# Mutating a minibinder against the Tir chaperone protein CesT

The target is the Tir chaperone protein (CesT) from Desulfovibrio.

Target sequence: MVSLDDKVRALAVTAGWKTPRPEQDGSYSFQLEDGLDLKLFSPDGRGCFLLADLLALPEAGYERDSLLRKVAGQQAGICRERASVVAVERREDAVARGLDGDRLILQSRVSVDAPQQQFDAAVRDFLNDLAWWKKSLGDSPREELPPMFSMSGTFFGGVY

Starting binder sequence: SSLDGRILESFLLNLLEYQDKLRKAKSKEEVEKIFYKMFDEIFGSEKTEKEKDEVVEELVKYIEEN

Predicted complex (target, then binder):
């Protein structure tokens, strides 16, 4: 049985990232370029959740409702095409990550037991989705993905 | 507006649970059925069938068939 640690360490080597150390709760964090932070964790040791922060969710009112409408519609439109989903993270959970208030986050899942190439591809796809969402929501001026995430630059050395 | 922010928030709170089914849906109609089931499970009798239908109808408009 392959552990999450084994998968994450191999991912880091392939992506050229620093070898991570697990957090006290067993999760792994990568602090990537342009403030992109990726969290991986597996509460049951079998499924791995991928999580990234997107945006503060405004307090109740027109701005919050308008943002939720935009996000929910876009998510519905792409739900067949992408494994990732935008989610609301409540203040109670966001506080554990040092944030104040409700958040929009991006999540997906991949099996810890998946072949390494499949696991790495899931992470690559998640990061591409994250970049797409950040551009769509207007938080980043960046027009193109970092080289290691682009399809033309093969994020993990190939789809093999 | 036609979409209540609380309903949309609940949609986004629960969507990950349905991700695999939605990804495998082969048509807009299959997505629509999954959304109906999702809202039925979330709201039950709190919302009428008409209210649930209206939310689903609005969301599926974003699904392109070209």
């Amino acid at each position: 049985m392959v552990s999450l640690d084994d998968k994450v360490r191999a991912l880091a080597v392939t992506a050229g990232w620093k070898t991570p150390r697990p957090e006290q709760d067993g999760s792994y964090s990568f602090q990537l370029e342009d403030g992109l932070d990726l969290k991986l964790f597996s509460p049951d040791g079998r499924g791995c959740f991928l999580l990234a922060d997107l945006l503060a969710l405004p307090e109740a009112g027109y701005e919050r409702d308008s943002l939720l409408r935009k996000v929910a519609g876009q998510q519905a439109g792409i739900c067949r095409e992408r494994a990732s989903v935008v989610a609301v993270e409540r203040r109670e959970d966001a506080v554990a990550r040092g944030l104040d208030g409700d958040r929009l986050i991006l999540q997906s899942r991949v099996s810890v037991d998946a072949p390494q190439q499949q696991f790495d591809a899931a992470v690559r796809d998640f990061l591409n989705d994250l970049a797409w969402w950040k551009k769509s929501l207007g938080d980043s001026p960046r027009e193109e993905l970092p080289p290691m995430f682009s399809m033309s630059g093969t994020f993990f050395g190939g789809v093999y | 507006s036609s979409l209540d922010g609380r309903i949309l928030e609940s949609f986004l709170l629960n969507l990950l649970e349905y991700q695999d089914k939605l990804r495998k849906a082969k048509s807009k109609e299959e997505v629509e059925k999954i959304f109906y089931k999702m809202f039925d499970e979330i709201f039950g009798s709190e919302k009428t069938e008409k209210e649930k239908d209206e939310v689903v109808e609005e969301l599926v408009k974003y699904i392109e068939e070209n």

Every structure and binding change described here is computed, not measured.

## 1. L16M+R23K

After L16M+R23K, does the binder hold the target more or less avidly? Far less avidly, the prediction says. In the binder's first helix, Met16 still reaches target Val85, Gln107 and Arg109 and adds Ser108, but loses leucine's contact with Phe49 and its backbone hydrogen bond to Arg109. Lys23 keeps arginine's partners, so suspicion falls on position 16. The starting design remains the parent.

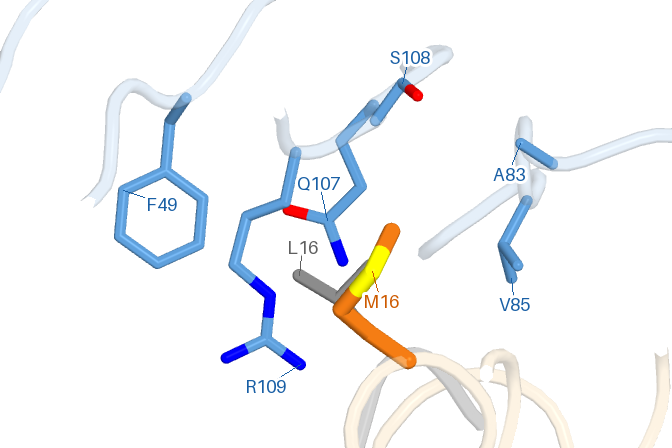
L16M near target Phe49, Val85 and Arg109, with the old side chain gray, the new one orange and target residues blue. Only one of the repeated predictions is pictured each time, with dashes for its possible hydrogen bonds; the text follows the consensus of the predictions, so the two can differ.

## 2. F35L

Will the target be bound less tightly after F35L? Yes, predicted binding is far weaker. Phe35, in the binder's second helix, rests against target Ala76. The mutant cannot be placed reliably on the target, so its contacts are unknown. Leucine may be too small to replace the ring.

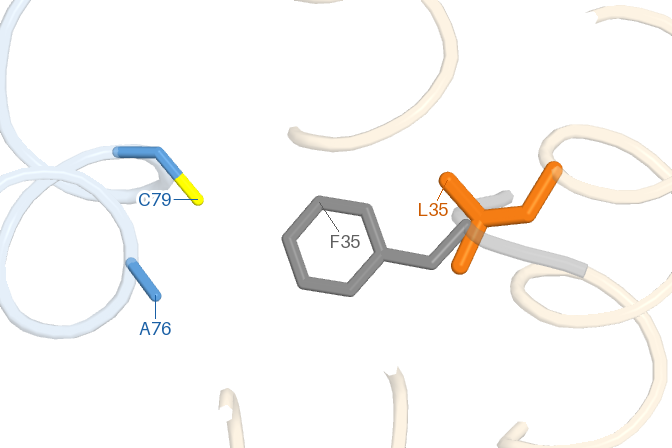
F35L beside target Ala76 and Cys79.

## 3. L8P

Does L8P disrupt association with the target? Yes, severely in the model. Leu8 in the first helix touches target Leu68, Arg69 and Ala72, whereas proline misses Ala72. Proline also lacks the backbone NH needed for helical hydrogen bonding, so it probably distorts the helix.

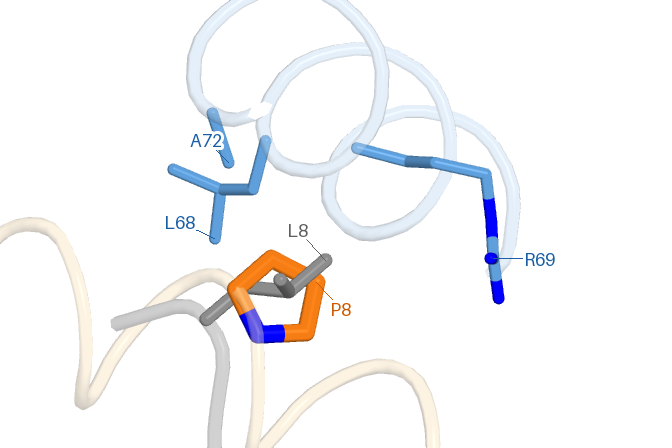
L8P beside target Leu68, Arg69 and Ala72.

## 4. G5M

Does G5M sacrifice binding strength? No, predicted strength improves. Gly5, early in the first helix, only grazes target Asp65 and Leu68. Methionine lies against both and against Arg69, apparently filling unused space, and it also suits a helix better than glycine. This mutant becomes the parent.

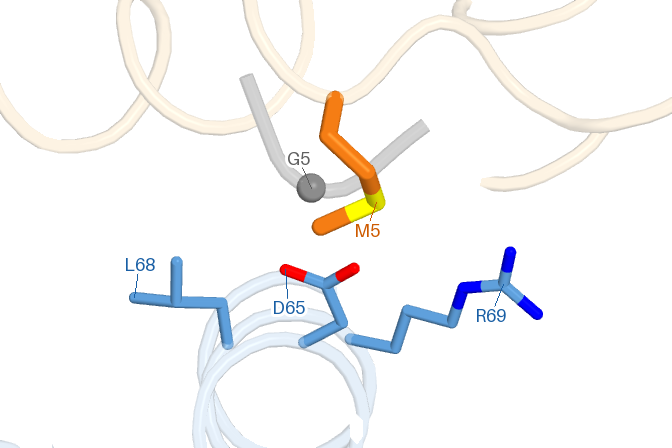
G5M beside target Asp65, Leu68 and Arg69.

## 5. L16K+R23L

Is binding impaired by L16K+R23L? Yes, it is predicted to weaken. Binder Lys16 only brushes target Val85 and Gln107, giving up leucine's contacts with Phe49, Ser108 and Arg109. Its charge probably suits neither the nonpolar patch nor the positive Arg109. Leu23 trades target Arg82 for Arg80 and may share the blame. The parent stays.

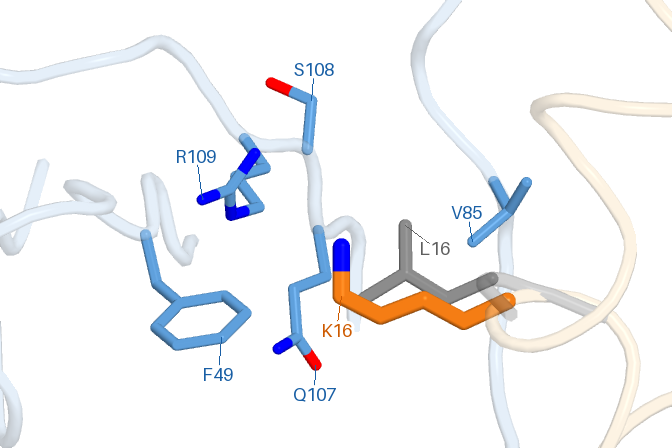
L16K near target Phe49, Val85, Gln107 and Arg109.

## 6. F11Q+L12Q

After F11Q+L12Q, is the target held more or less avidly? Far less avidly, by the computation. In the parent's first helix, Phe11 covers target Ala72, Gln75 and Ala76, while Leu12 meets Val71, Ala72 and Val88 and forms a backbone hydrogen bond with Val88. No dependable binding arrangement emerges for the mutant. Two polar amides probably suit this largely hydrophobic surface poorly.

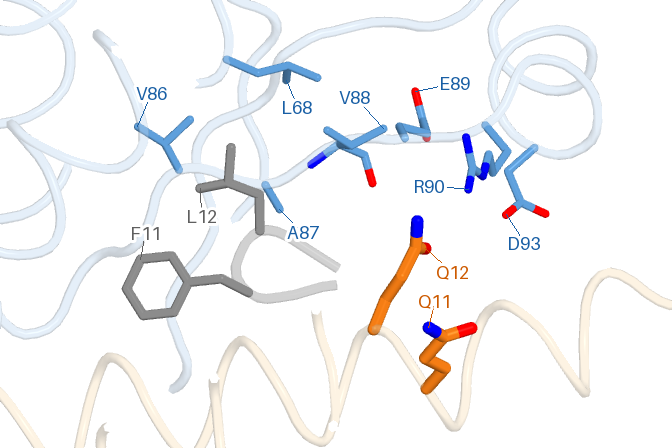
F11Q+L12Q laid onto the parent's pose, near target Leu68, Ala87, Val88 and Arg90.

## 7. F35V

Will the target be bound less tightly after F35V? Yes, modelled binding falls steeply. Binder Phe35 now touches both target Ala76 and Cys79, but with valine the complex is too uncertain to read. As with leucine, the likely problem is lost aromatic bulk, which may support the binder's fold as well as the interface.

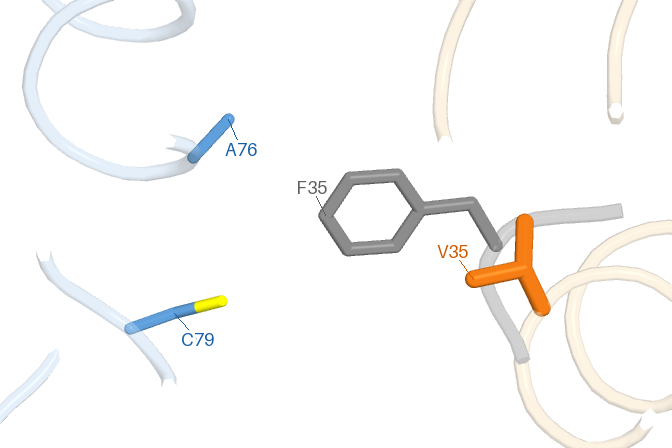
F35V beside target Ala76 and Cys79.

## 8. E9Y+L12E

Does E9Y+L12E disrupt association? Yes, a large loss is predicted. Glu9 in the first helix forms salt bridges with target Arg64 and Arg90, which neutral tyrosine cannot make. Glu12 puts a charge where leucine meets target Val71 and Val88. Either could be costly, and the mutant yields no trustworthy pose to help distinguish them.

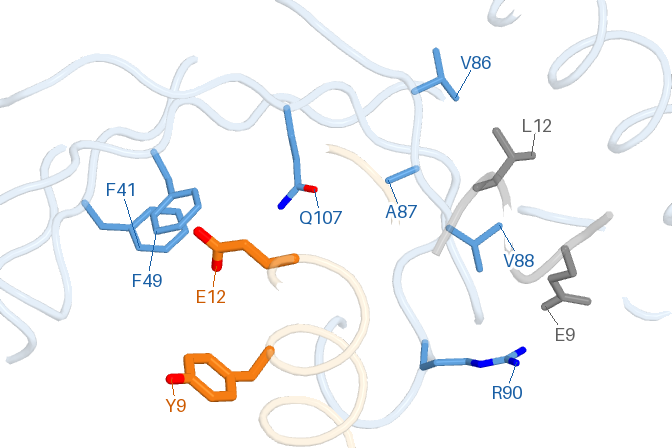
E9Y+L12E laid onto the parent's pose, near target Phe49, Val88 and Arg90.

## 9. V60A+Y62N

Does V60A+Y62N sacrifice binding strength? No, computed strength rises. Both positions lie in the binder's third helix, and position 60 has no lasting target contact with either side chain. Asn62 keeps tyrosine's contact with target Gly73 and adds a hydrogen bond to its backbone, which glycine leaves accessible. That bond plausibly helps, though neither mutation is tested alone. Both pass into the new parent.

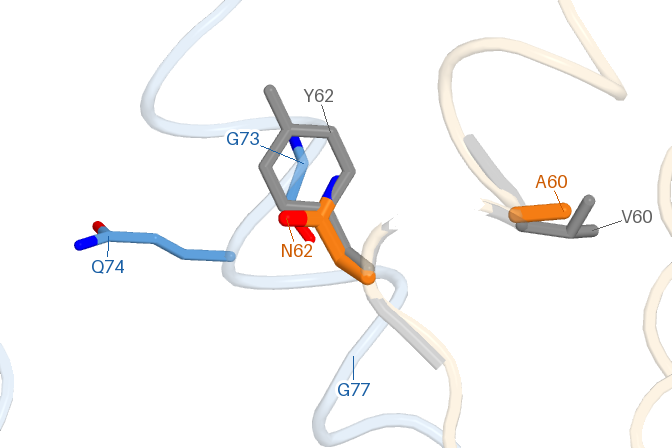
V60A+Y62N with target Gly73, Gln74 and Gly77.

## 10. E51D

Is binding impaired by E51D? No, it is predicted to be preserved. Neither acid at this third-helix position consistently touches the target, and the charge is unchanged. A few contacts shift elsewhere to little effect, and the parent is kept.

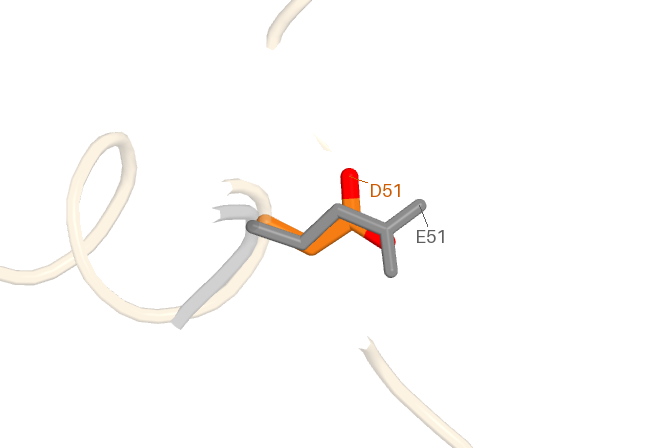
E51D, with no target residue close enough to draw.

## 11. N66D

After N66D, does the binder bind more or less avidly? Apparently neither, as predicted binding hardly moves. At the binder's C-terminus, a backbone hydrogen bond to target Arg80 gives way to a salt bridge with the same residue. The two interactions may be worth about the same, and the parent keeps Asn66.

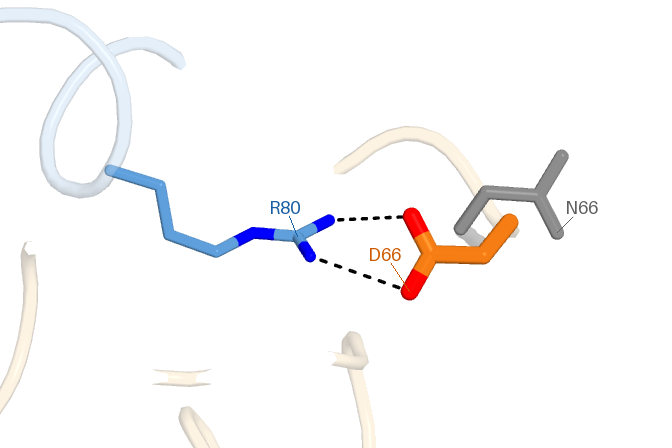
N66D beside target Arg80.

## 12. L8M

Will the target be bound less tightly after L8M? No, about equally tightly in the model. Binder Met8 loses target Leu68 but retains Arg69 and Ala72. Unlike proline, methionine favors a helix, which may explain the tolerance. With no clear gain, Leu8 stays.

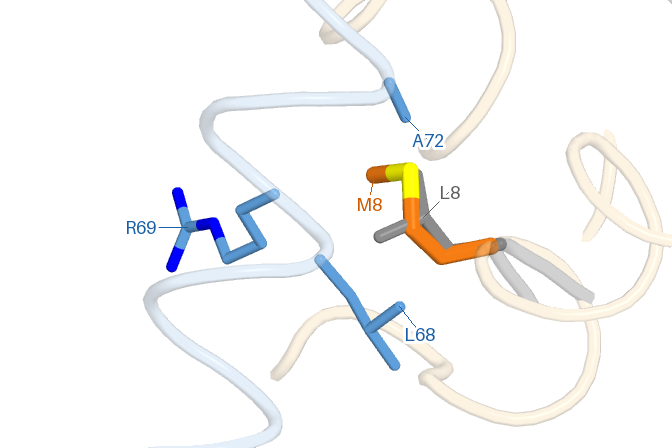
L8M near target Leu68, Arg69 and Ala72.

## 13. E9G+A25P

Does E9G+A25P disrupt association? Yes, the predicted disruption is large. Binder Gly9 loses the salt bridges to target Arg64 and Arg90 and may loosen the helix. Pro25, in the loop after that helix, loses alanine's contact with target Arg80. New hydrogen bonds from binder Arg23 and Lys24 to the Arg80 backbone evidently do not compensate.

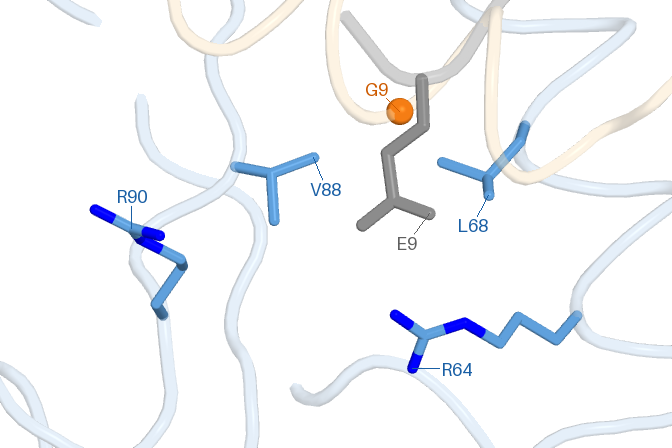
E9G near target Arg64, Leu68, Val88 and Arg90.

## 14. A25F

Does A25F sacrifice binding strength? Yes, modelled strength declines. Binder Ala25 sits against target Arg80, but the larger phenylalanine finds no stable contact, although neighboring Lys26 gains a backbone hydrogen bond to Arg80. Since proline also loses the contact, this loop seems to fit best with a small side chain and an ordinary backbone.

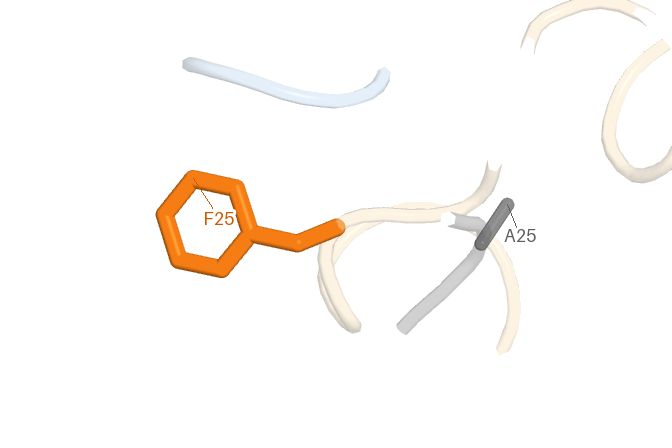
A25F, with the old binder laid onto the new pose and no target residue close enough to draw.

## 15. R23K

Is binding impaired by R23K? No, it is essentially preserved in the prediction. At the end of the first helix, lysine remains long and positive, keeping target Arg82 while losing Ala83. Arg23 is retained. This tolerance further implicates L16M in the first mutant, although the parent there was different.

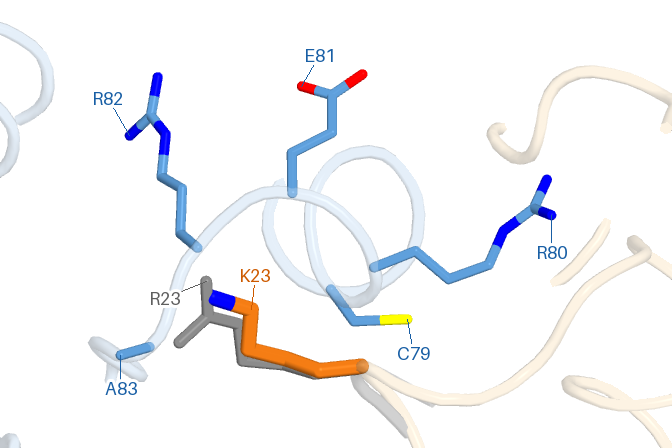
R23K beside the target stretch from Cys79 to Ala83.

## 16. E9P+E58Q

After E9P+E58Q, is the target held more or less avidly? The prediction is far less avidly. Binder Pro9 keeps target Leu68 but forfeits both salt bridges and probably strains the helix, as nearby Phe11 and Leu12 shed contacts too. Position 58, in the third helix, has no persistent target contact before or after, making E9P the likelier cause.

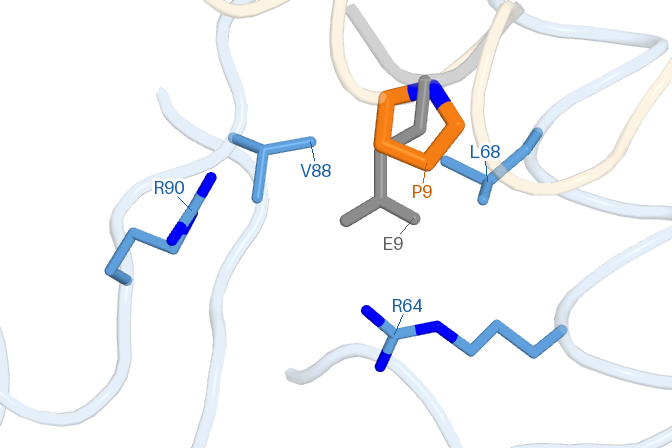
E9P near target Arg64, Leu68 and Arg90.

## 17. F11L+L16V

Will the target be bound less tightly after F11L+L16V? Yes, computed binding weakens. Binder Leu11 keeps only target Ala72, losing Gln75 and Ala76. Val16 keeps Val85 and Arg109 but loses Phe49, Gln107, Ser108 and the backbone hydrogen bond. Both replacements are hydrophobic but smaller, suggesting that reach matters at one or both sites.

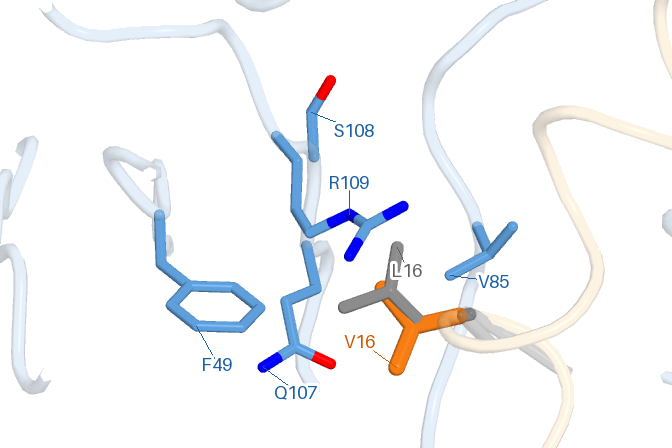
L16V near target Phe49, Val85, Gln107 and Arg109.

## What the target wants from a binder

The best design carries G5M+V60A+Y62N. It is predicted to bind far better than the starting design, with a confidently modelled interface.

Final binder sequence: SSLDMRILESFLLNLLEYQDKLRKAKSKEEVEKIFYKMFDEIFGSEKTEKEKDEVVEELAKNIEEN

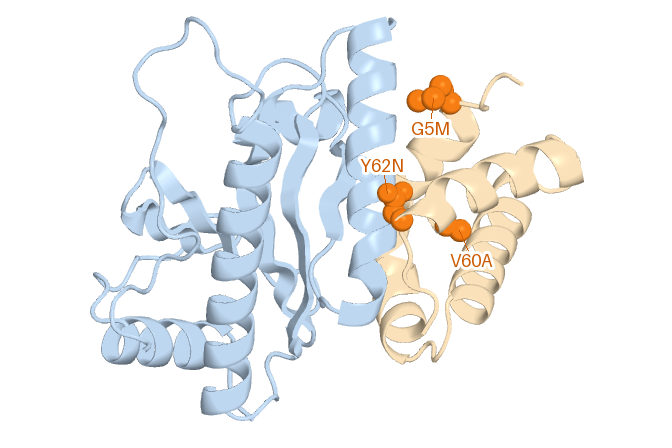
The final complex, with the target pale blue, the binder pale orange and the mutated side chains as orange spheres.

The predictions favor an unbroken first helix with a hydrophobic face: methionine at binder position 5, leucine or methionine at 8, phenylalanine at 11, and leucine at 12 and 16. This face runs from the target helix around Leu68 and Ala72 to the strands bearing Phe49, Val85 and Val88. Beside it, binder Glu9 pairs with target Arg64 and Arg90. The evidence for positions 9, 11, 12 and 16 comes only from double mutants.

Elsewhere on the binder, the predictions favor aromatic Phe35 against target Ala76 and Cys79, small Ala25 against Arg80, and Asn62, introduced alongside Ala60, bonding to the Gly73 backbone. Positions 23, 51 and 66 tolerate the conservative swaps tried.

They argue against proline in the first helix, polar or charged side chains on its hydrophobic face, loss of the acid at 9, replacement of Leu16, a smaller side chain at 35 and a bulky one at 25.